# Recognition of DivK by a minibinder

The target is the polar-differentiation response regulator DivK from Myxococcota.

Target sequence: MDEPRPVLCVEDNDANFALIQLVLESTSLWKVARAIDVDDARLALEERRPDVILLDLDLPGISGLELARELKSSQRWREIPIVVVSASVMQQEHAQAREAGCEFFIEKPFDIEALRALVARAVEAPR

Starting minibinder: SPAFSFEEALGFAEQLTRALREGMDDDDFETFERNFDFILEVIREQAAENGLSEEELRRFDRIIEDLEEAVIERAEEVRRRQ

In silico complex, binder last:
Amino acid sequence: MDEPRPVLCVEDNDANFALIQLVLESTSLWKVARAIDVDDARLALEERRPDVILLDLDLPGISGLELARELKSSQRWREIPIVVVSASVMQQEHAQAREAGCEFFIEKPFDIEALRALVARAVEAPR
Amino acid sequence: SPAFSFEEALGFAEQLTRALREGMDDDDFETFERNFDFILEVIREQAAENGLSEEELRRFDRIIEDLEEAVIERAEEVRRRQ
């Protein structure tokens, strides 16, 4: 039996994280770890390399966009696919994340099934 | 086997209820509202896989009813602001 694949969810909202965890882990395909901000995400990456990162751009302190840029410019981390989660009003940040090399995007409000499918696509995409 | 224990499924429902009443922002609420029936189905499935006693079922029902009420109250609040 294959072990669930690691997902890192960078999300400061407890309810949003709980929802993402419920949706992904209920399939038994994924194990979701949480980071509440950019500094926490850096620590989590050192503890365990995820197969995919779910990144909310609207984080306290350092923006999620800065983390996306950092990861995509890093030889060590750039191959980890990032699924960017953004509010519809964050179009400039969305475009900037795409310029930084992020390829997978989902806007709020979203369907849970779309999130599951996007995570699976991100993990299976060529690197 | 279930991805969540019974207590974990209840904890999720209680966290959502608290967030709804304490001021979840509107676009996060719209995501929850859009998917609420699906969210409930997942919670019920995970809880049911644990083989619940009558007491656990009554507790679960009370917690889910409270969550459903919180969603309705929040939906009305959001609509009044629009």

All structures and binding effects described here come from computation rather than measurement.

## The binder helices opposite target Leu19 and Leu22

The first candidate carries I39V, which shortens an isoleucine in the binder's second helix that rests against target Leu19. Under I39V, predicted binding to the target is essentially unaffected. Valine only grazes target Leu19 and Leu22, so a slightly smaller hydrophobic residue appears adequate here. The starting design remains the current lead.

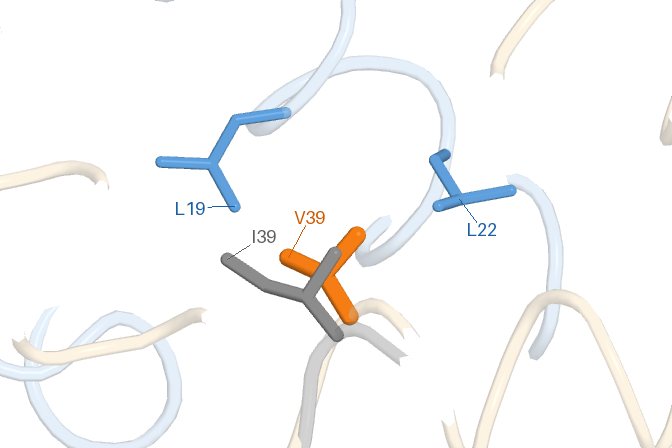
I39V beside target Leu19 and Leu22, with the old side chain in gray, the new one in orange and target residues in blue. The close-ups each come from a single predicted structure, whose polar contacts are dashed; a bond that most other predictions lack is treated as absent in the text.

One turn along the same helix, V42Y puts tyrosine in place of a valine that touches target Leu22. Under this mutation, computed affinity holds steady. Tyrosine keeps that contact and reaches target Ser26, but binder Leu16 and Asn35 lose their packing against target Ala15 and Asp111, respectively. The gains and losses may cancel, and valine stays.

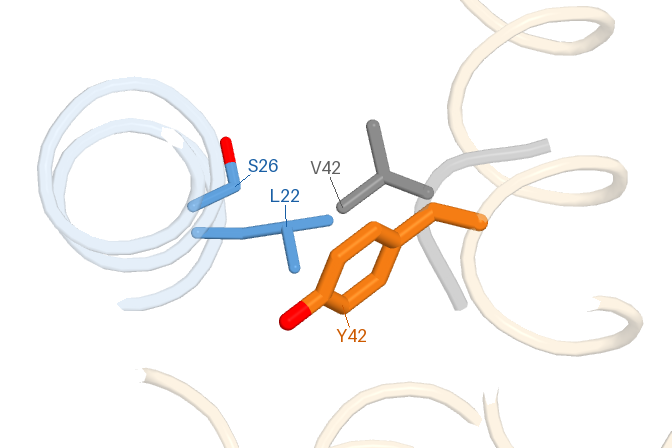
V42Y with target Leu22 and Ser26.

In the binder's first helix, F12A removes an aromatic ring lying against target Ala18 and Leu22. From what the model says, F12A likely diminishes binding. Alanine retains only the Leu22 contact, probably leaving the hydrophobic surface less well covered. Binder Glu8 also comes near both Glu25 and Lys31 of the target, a mix of repulsion and attraction. The current lead keeps Phe12.

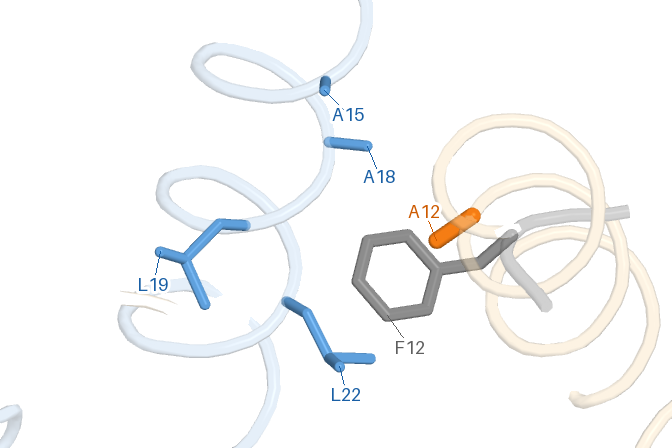
F12A with target Ala15, Ala18, Leu19 and Leu22.

I39K exchanges the binder isoleucine next to target Leu19 for lysine. Under I39K, binding is predicted to be far worse. No reliable bound arrangement emerges, so the lysine's contacts cannot be described. A plausible cause is the cost of stripping water from a charged group to bury it against a leucine. The mutation is dropped.

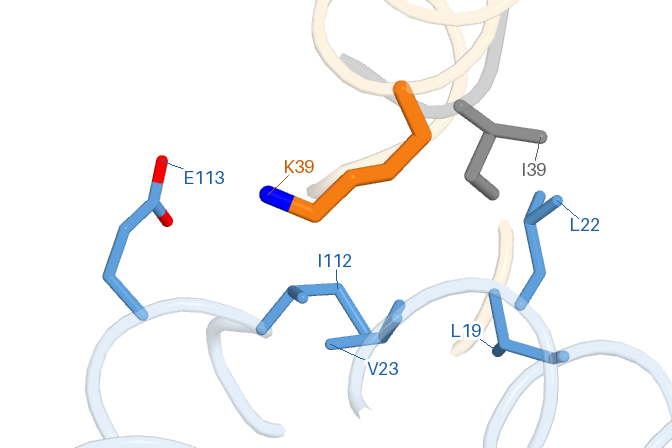
I39K laid onto the current lead's pose, with target Leu19, Leu22, Val23, Ile112 and Glu113.

I39R replaces the same isoleucine, the partner of target Leu19, with arginine. Modelled affinity goes down sharply, and again the binder cannot be placed with confidence. Although target Glu113 lies in the vicinity, the site seems to behave as a nonpolar one, ill suited to a long, positively charged side chain. Binder Ile39 is retained.

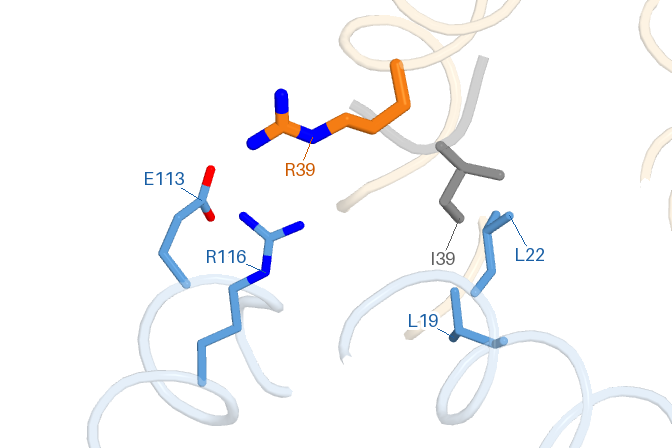
I39R laid onto the current lead's pose, with target Leu19, Leu22, Glu113 and Arg116.

L16F introduces phenylalanine in the binder's first helix, where leucine contacts target Ala15. According to the model, L16F likely enhances binding by a large margin. The ring lies across target Ala18, Leu19 and Leu22, and binder Gln46 now meets target Ser26. A broad aromatic side chain spanning neighboring turns of the target helix probably buries hydrophobic surface that leucine leaves uncovered. This candidate becomes the current lead.

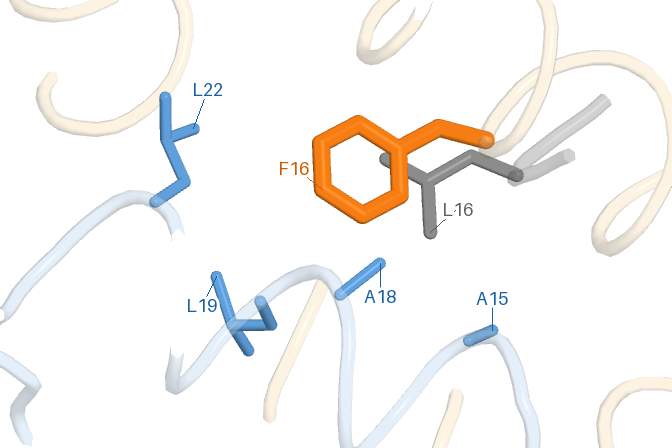
L16F with target Ala15, Ala18, Leu19 and Leu22.

On that background, V42I adds one carbon to the binder valine touching target Leu22. Under V42I, predicted binding is better. Isoleucine holds on to target Leu22 and extends to Val23, with no contact changes elsewhere. It likely fills a small nonpolar space while preserving valine's branched shape, whereas the bulkier tyrosine, tried before L16F, reaches target Ser26 instead. The current lead now carries L16F/V42I.

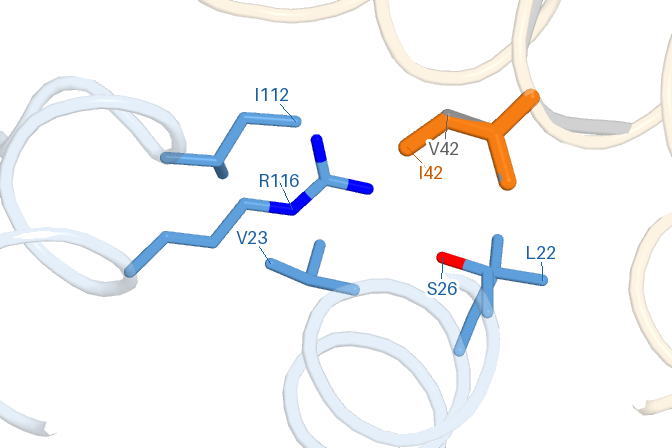
V42I with target Leu22, Val23, Ser26, Ile112 and Arg116.

## The target's Pro109 loop and the helix turn at Asp14

E30A trims a glutamate in the binder's second helix that leans on target Pro109. Under E30A, expected affinity holds steady. Alanine still touches the proline, which suggests that this contact needs only the part of the side chain nearest the backbone and owes little to the charge. The mutation is not carried forward.

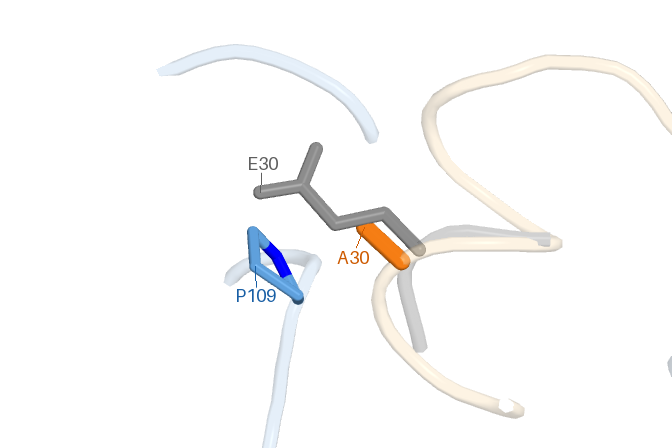
E30A with target Pro109.

R34E reverses the charge of binder Arg34, which lies against target Pro109, hydrogen-bonds to its backbone and forms a salt bridge with target Asp111. From what the model says, R34E likely has no real effect on binding. Glutamate loses both polar interactions but stays against the proline. Those bonds may be worth little because water competes for the same groups. The current lead is unchanged.

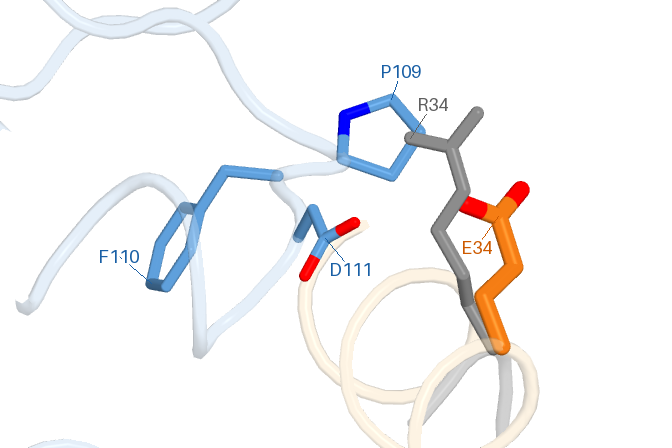
R34E with target Pro109, Phe110 and Asp111.

In the binder's first helix, Q15F replaces a glutamine that only brushes target Asp14, Ala15 and Ala18. Under Q15F, modelled binding is about the same. Phenylalanine makes firmer contact with these residues, but small alanines and a charged aspartate probably offer a ring little shelter from water. Glutamine stays.

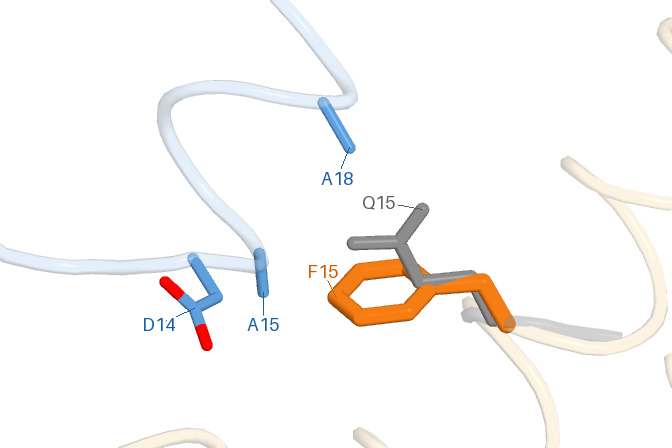
Q15F with target Asp14, Ala15 and Ala18.

T31Q lengthens a residue in the binder's second helix that sits against target Pro109 and Phe110. Predicted affinity stays level. Glutamine keeps both contacts and adds a hydrogen bond to the backbone of target Phe110, while binder Asp28 gains one to target Asn13. However, binder Arg34 loses its bond to target Pro109, and binder Asp28 and Asn35 give up some packing. The polar network seems to rearrange without net benefit, and threonine is kept.

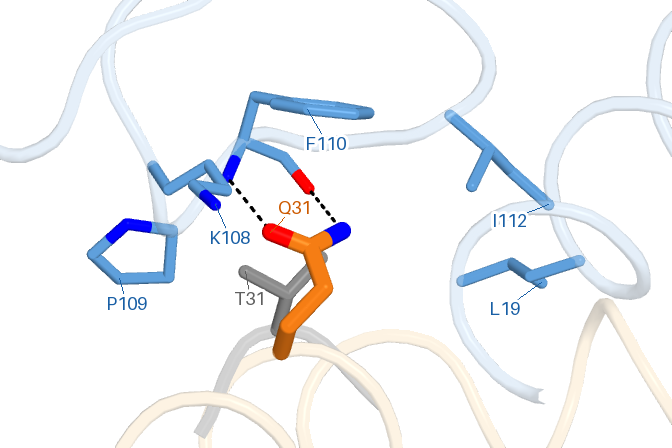
T31Q with target Leu19, Lys108, Pro109, Phe110 and Ile112.

## Around target Ala15 and Ala18, and across to Asp111

F12D puts aspartate in place of binder Phe12, which in the current lead covers target Ala18, Gln21 and Leu22. The model indicates that F12D likely diminishes binding. Aspartate scarcely reaches target Ala18 and Leu22, and binder Gln46 parts from target Ser26. Since uncharged alanine also falls short here, loss of the large nonpolar ring is the simplest shared explanation. Phenylalanine remains.

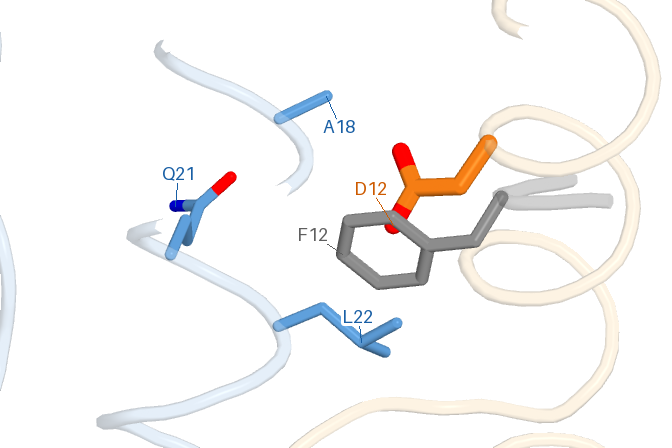
F12D with target Ala18, Gln21 and Leu22.

A19G removes a methyl group from the binder's first helix that makes only glancing contact with target Ala15. Under A19G, computed binding is largely unaffected. Glycine is similarly marginal to that residue, and the backbone of binder Gly23 gains a hydrogen bond to target Asn13. The methyl group apparently contributes little to the interface. The current lead keeps its alanine.

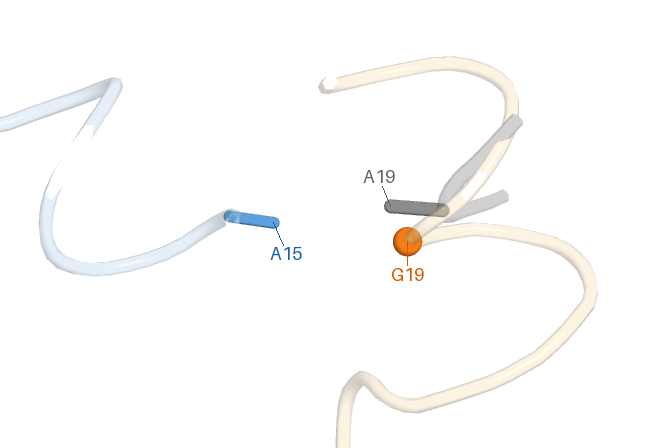
A19G with target Ala15.

Q15H places histidine where binder Gln15 skims target Asp14, Ala15 and Ala18. Under this mutation, affinity is expected to hold steady. Histidine settles against target Asp14 without forming a hydrogen bond or salt bridge. As with phenylalanine, the position seems too peripheral for added contact to matter, and the mutation is set aside.

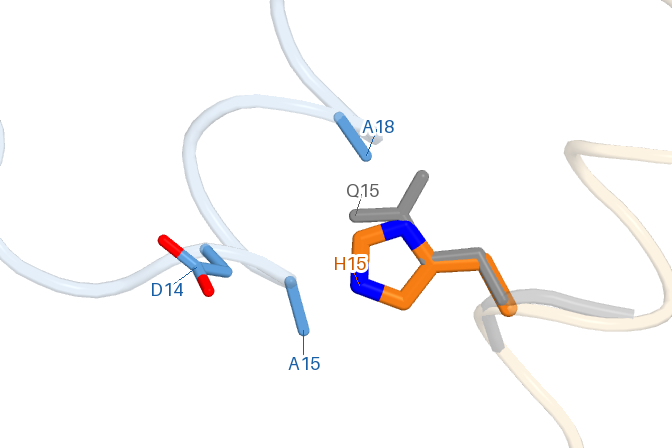
Q15H with target Asp14, Ala15 and Ala18.

R34I substitutes a branched hydrophobic residue for the binder arginine that engages target Pro109 and pairs with target Asp111. By the model's account, R34I likely has no appreciable effect on binding. Isoleucine keeps only the packing against the proline. Positive, negative and nonpolar side chains all make that contact and fare alike, suggesting that the salt bridge is dispensable. The current lead stands.

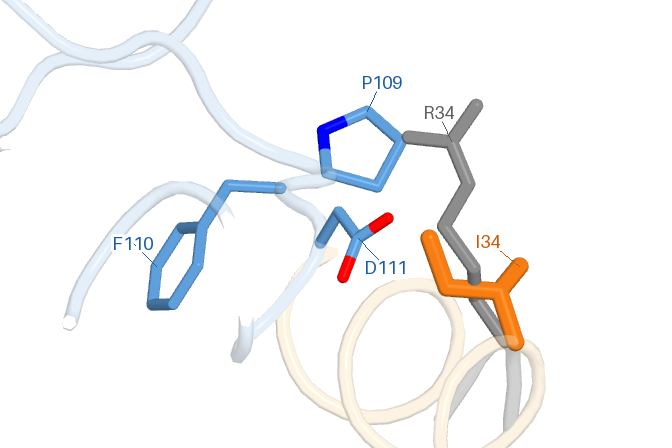
R34I with target Pro109, Phe110 and Asp111.

## The target helix from Ala18 to Ser26

F16V installs valine in place of the binder ring that spans target Ala18, Leu19 and Leu22. Under F16V, predicted binding is far worse. Valine makes no lasting contact with the target. Binder Phe12 trades target Gln21 for Leu19, and binder Gln46 loses target Ser26. Taken with the leucine result, this suggests that the position needs a ring's reach and breadth. Binder Phe16 is retained.

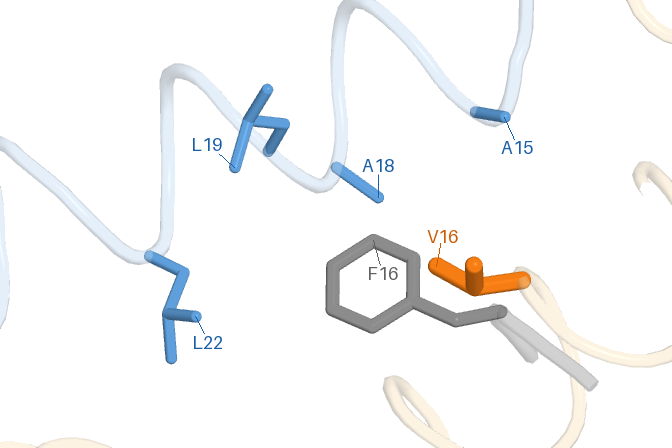
F16V with target Ala15, Ala18, Leu19 and Leu22.

In the binder's N-terminal loop, F4W enlarges a ring that rests on target Gln21, Leu22, Glu25 and Ser26. Under F4W, computed affinity goes down. Tryptophan adds a hydrogen bond to target Glu25 and keeps the other contacts except Gln21, while binder Gln46 separates from target Ser26. The larger ring may disturb the local fit by more than a surface hydrogen bond can repay. The mutation is not adopted.

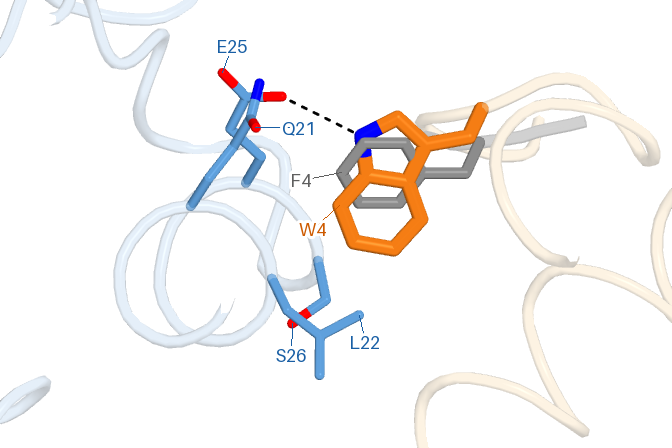
F4W with target Gln21, Leu22, Glu25 and Ser26.

## The interface as a whole

The best candidate overall is L16F/V42I, which has a confidently modelled interface and is predicted to bind far better than the starting design.

Its sequence: SPAFSFEEALGFAEQFTRALREGMDDDDFETFERNFDFILEIIREQAAENGLSEEELRRFDRIIEDLEEAVIERAEEVRRRQ

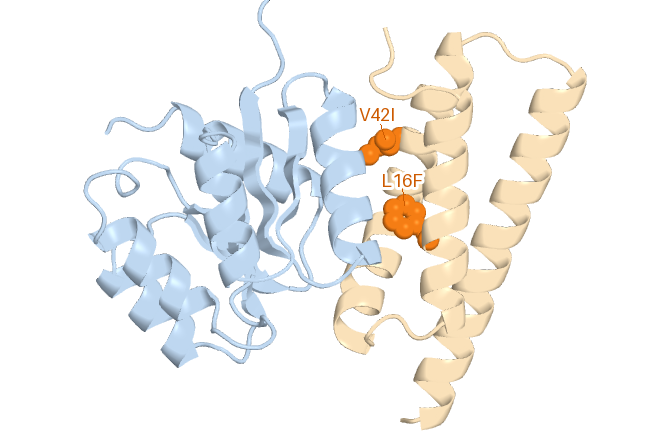
The whole final complex, with the target in pale blue, the binder in pale orange and the L16F/V42I side chains as orange spheres.

The predictions favor a binder that closely covers the hydrophobic helix face formed by target Ala18, Leu19, Leu22 and Val23. Phenylalanine is the preferred residue among those tried at binder positions 4, 12 and 16, with the largest effect at 16, and all these rings converge on target Leu22. The binder's second helix complements them with branched aliphatic side chains: isoleucine at 42 to reach target Val23, and isoleucine or valine at 39 beside target Leu19.

The surrounding positions appear more permissive. Binder residues 15, 19, 30, 31 and 34 accept the single mutations tried with little change in predicted binding, even when hydrogen bonds or a salt bridge are lost. Binder Asp28 bonds to target Asn16 and Lys108, binder Asn35 bonds to the backbone of target Phe110 and Ile112, and binder Phe38 lies against target Ile112 and Glu113. None of these is varied, so their importance remains untested.

The predictions argue against lysine or arginine at binder position 39, smaller side chains at 12 or 16, and tryptophan at 4. They favor nonpolar side chains sized to fit the target helix over extra contacts around its edge.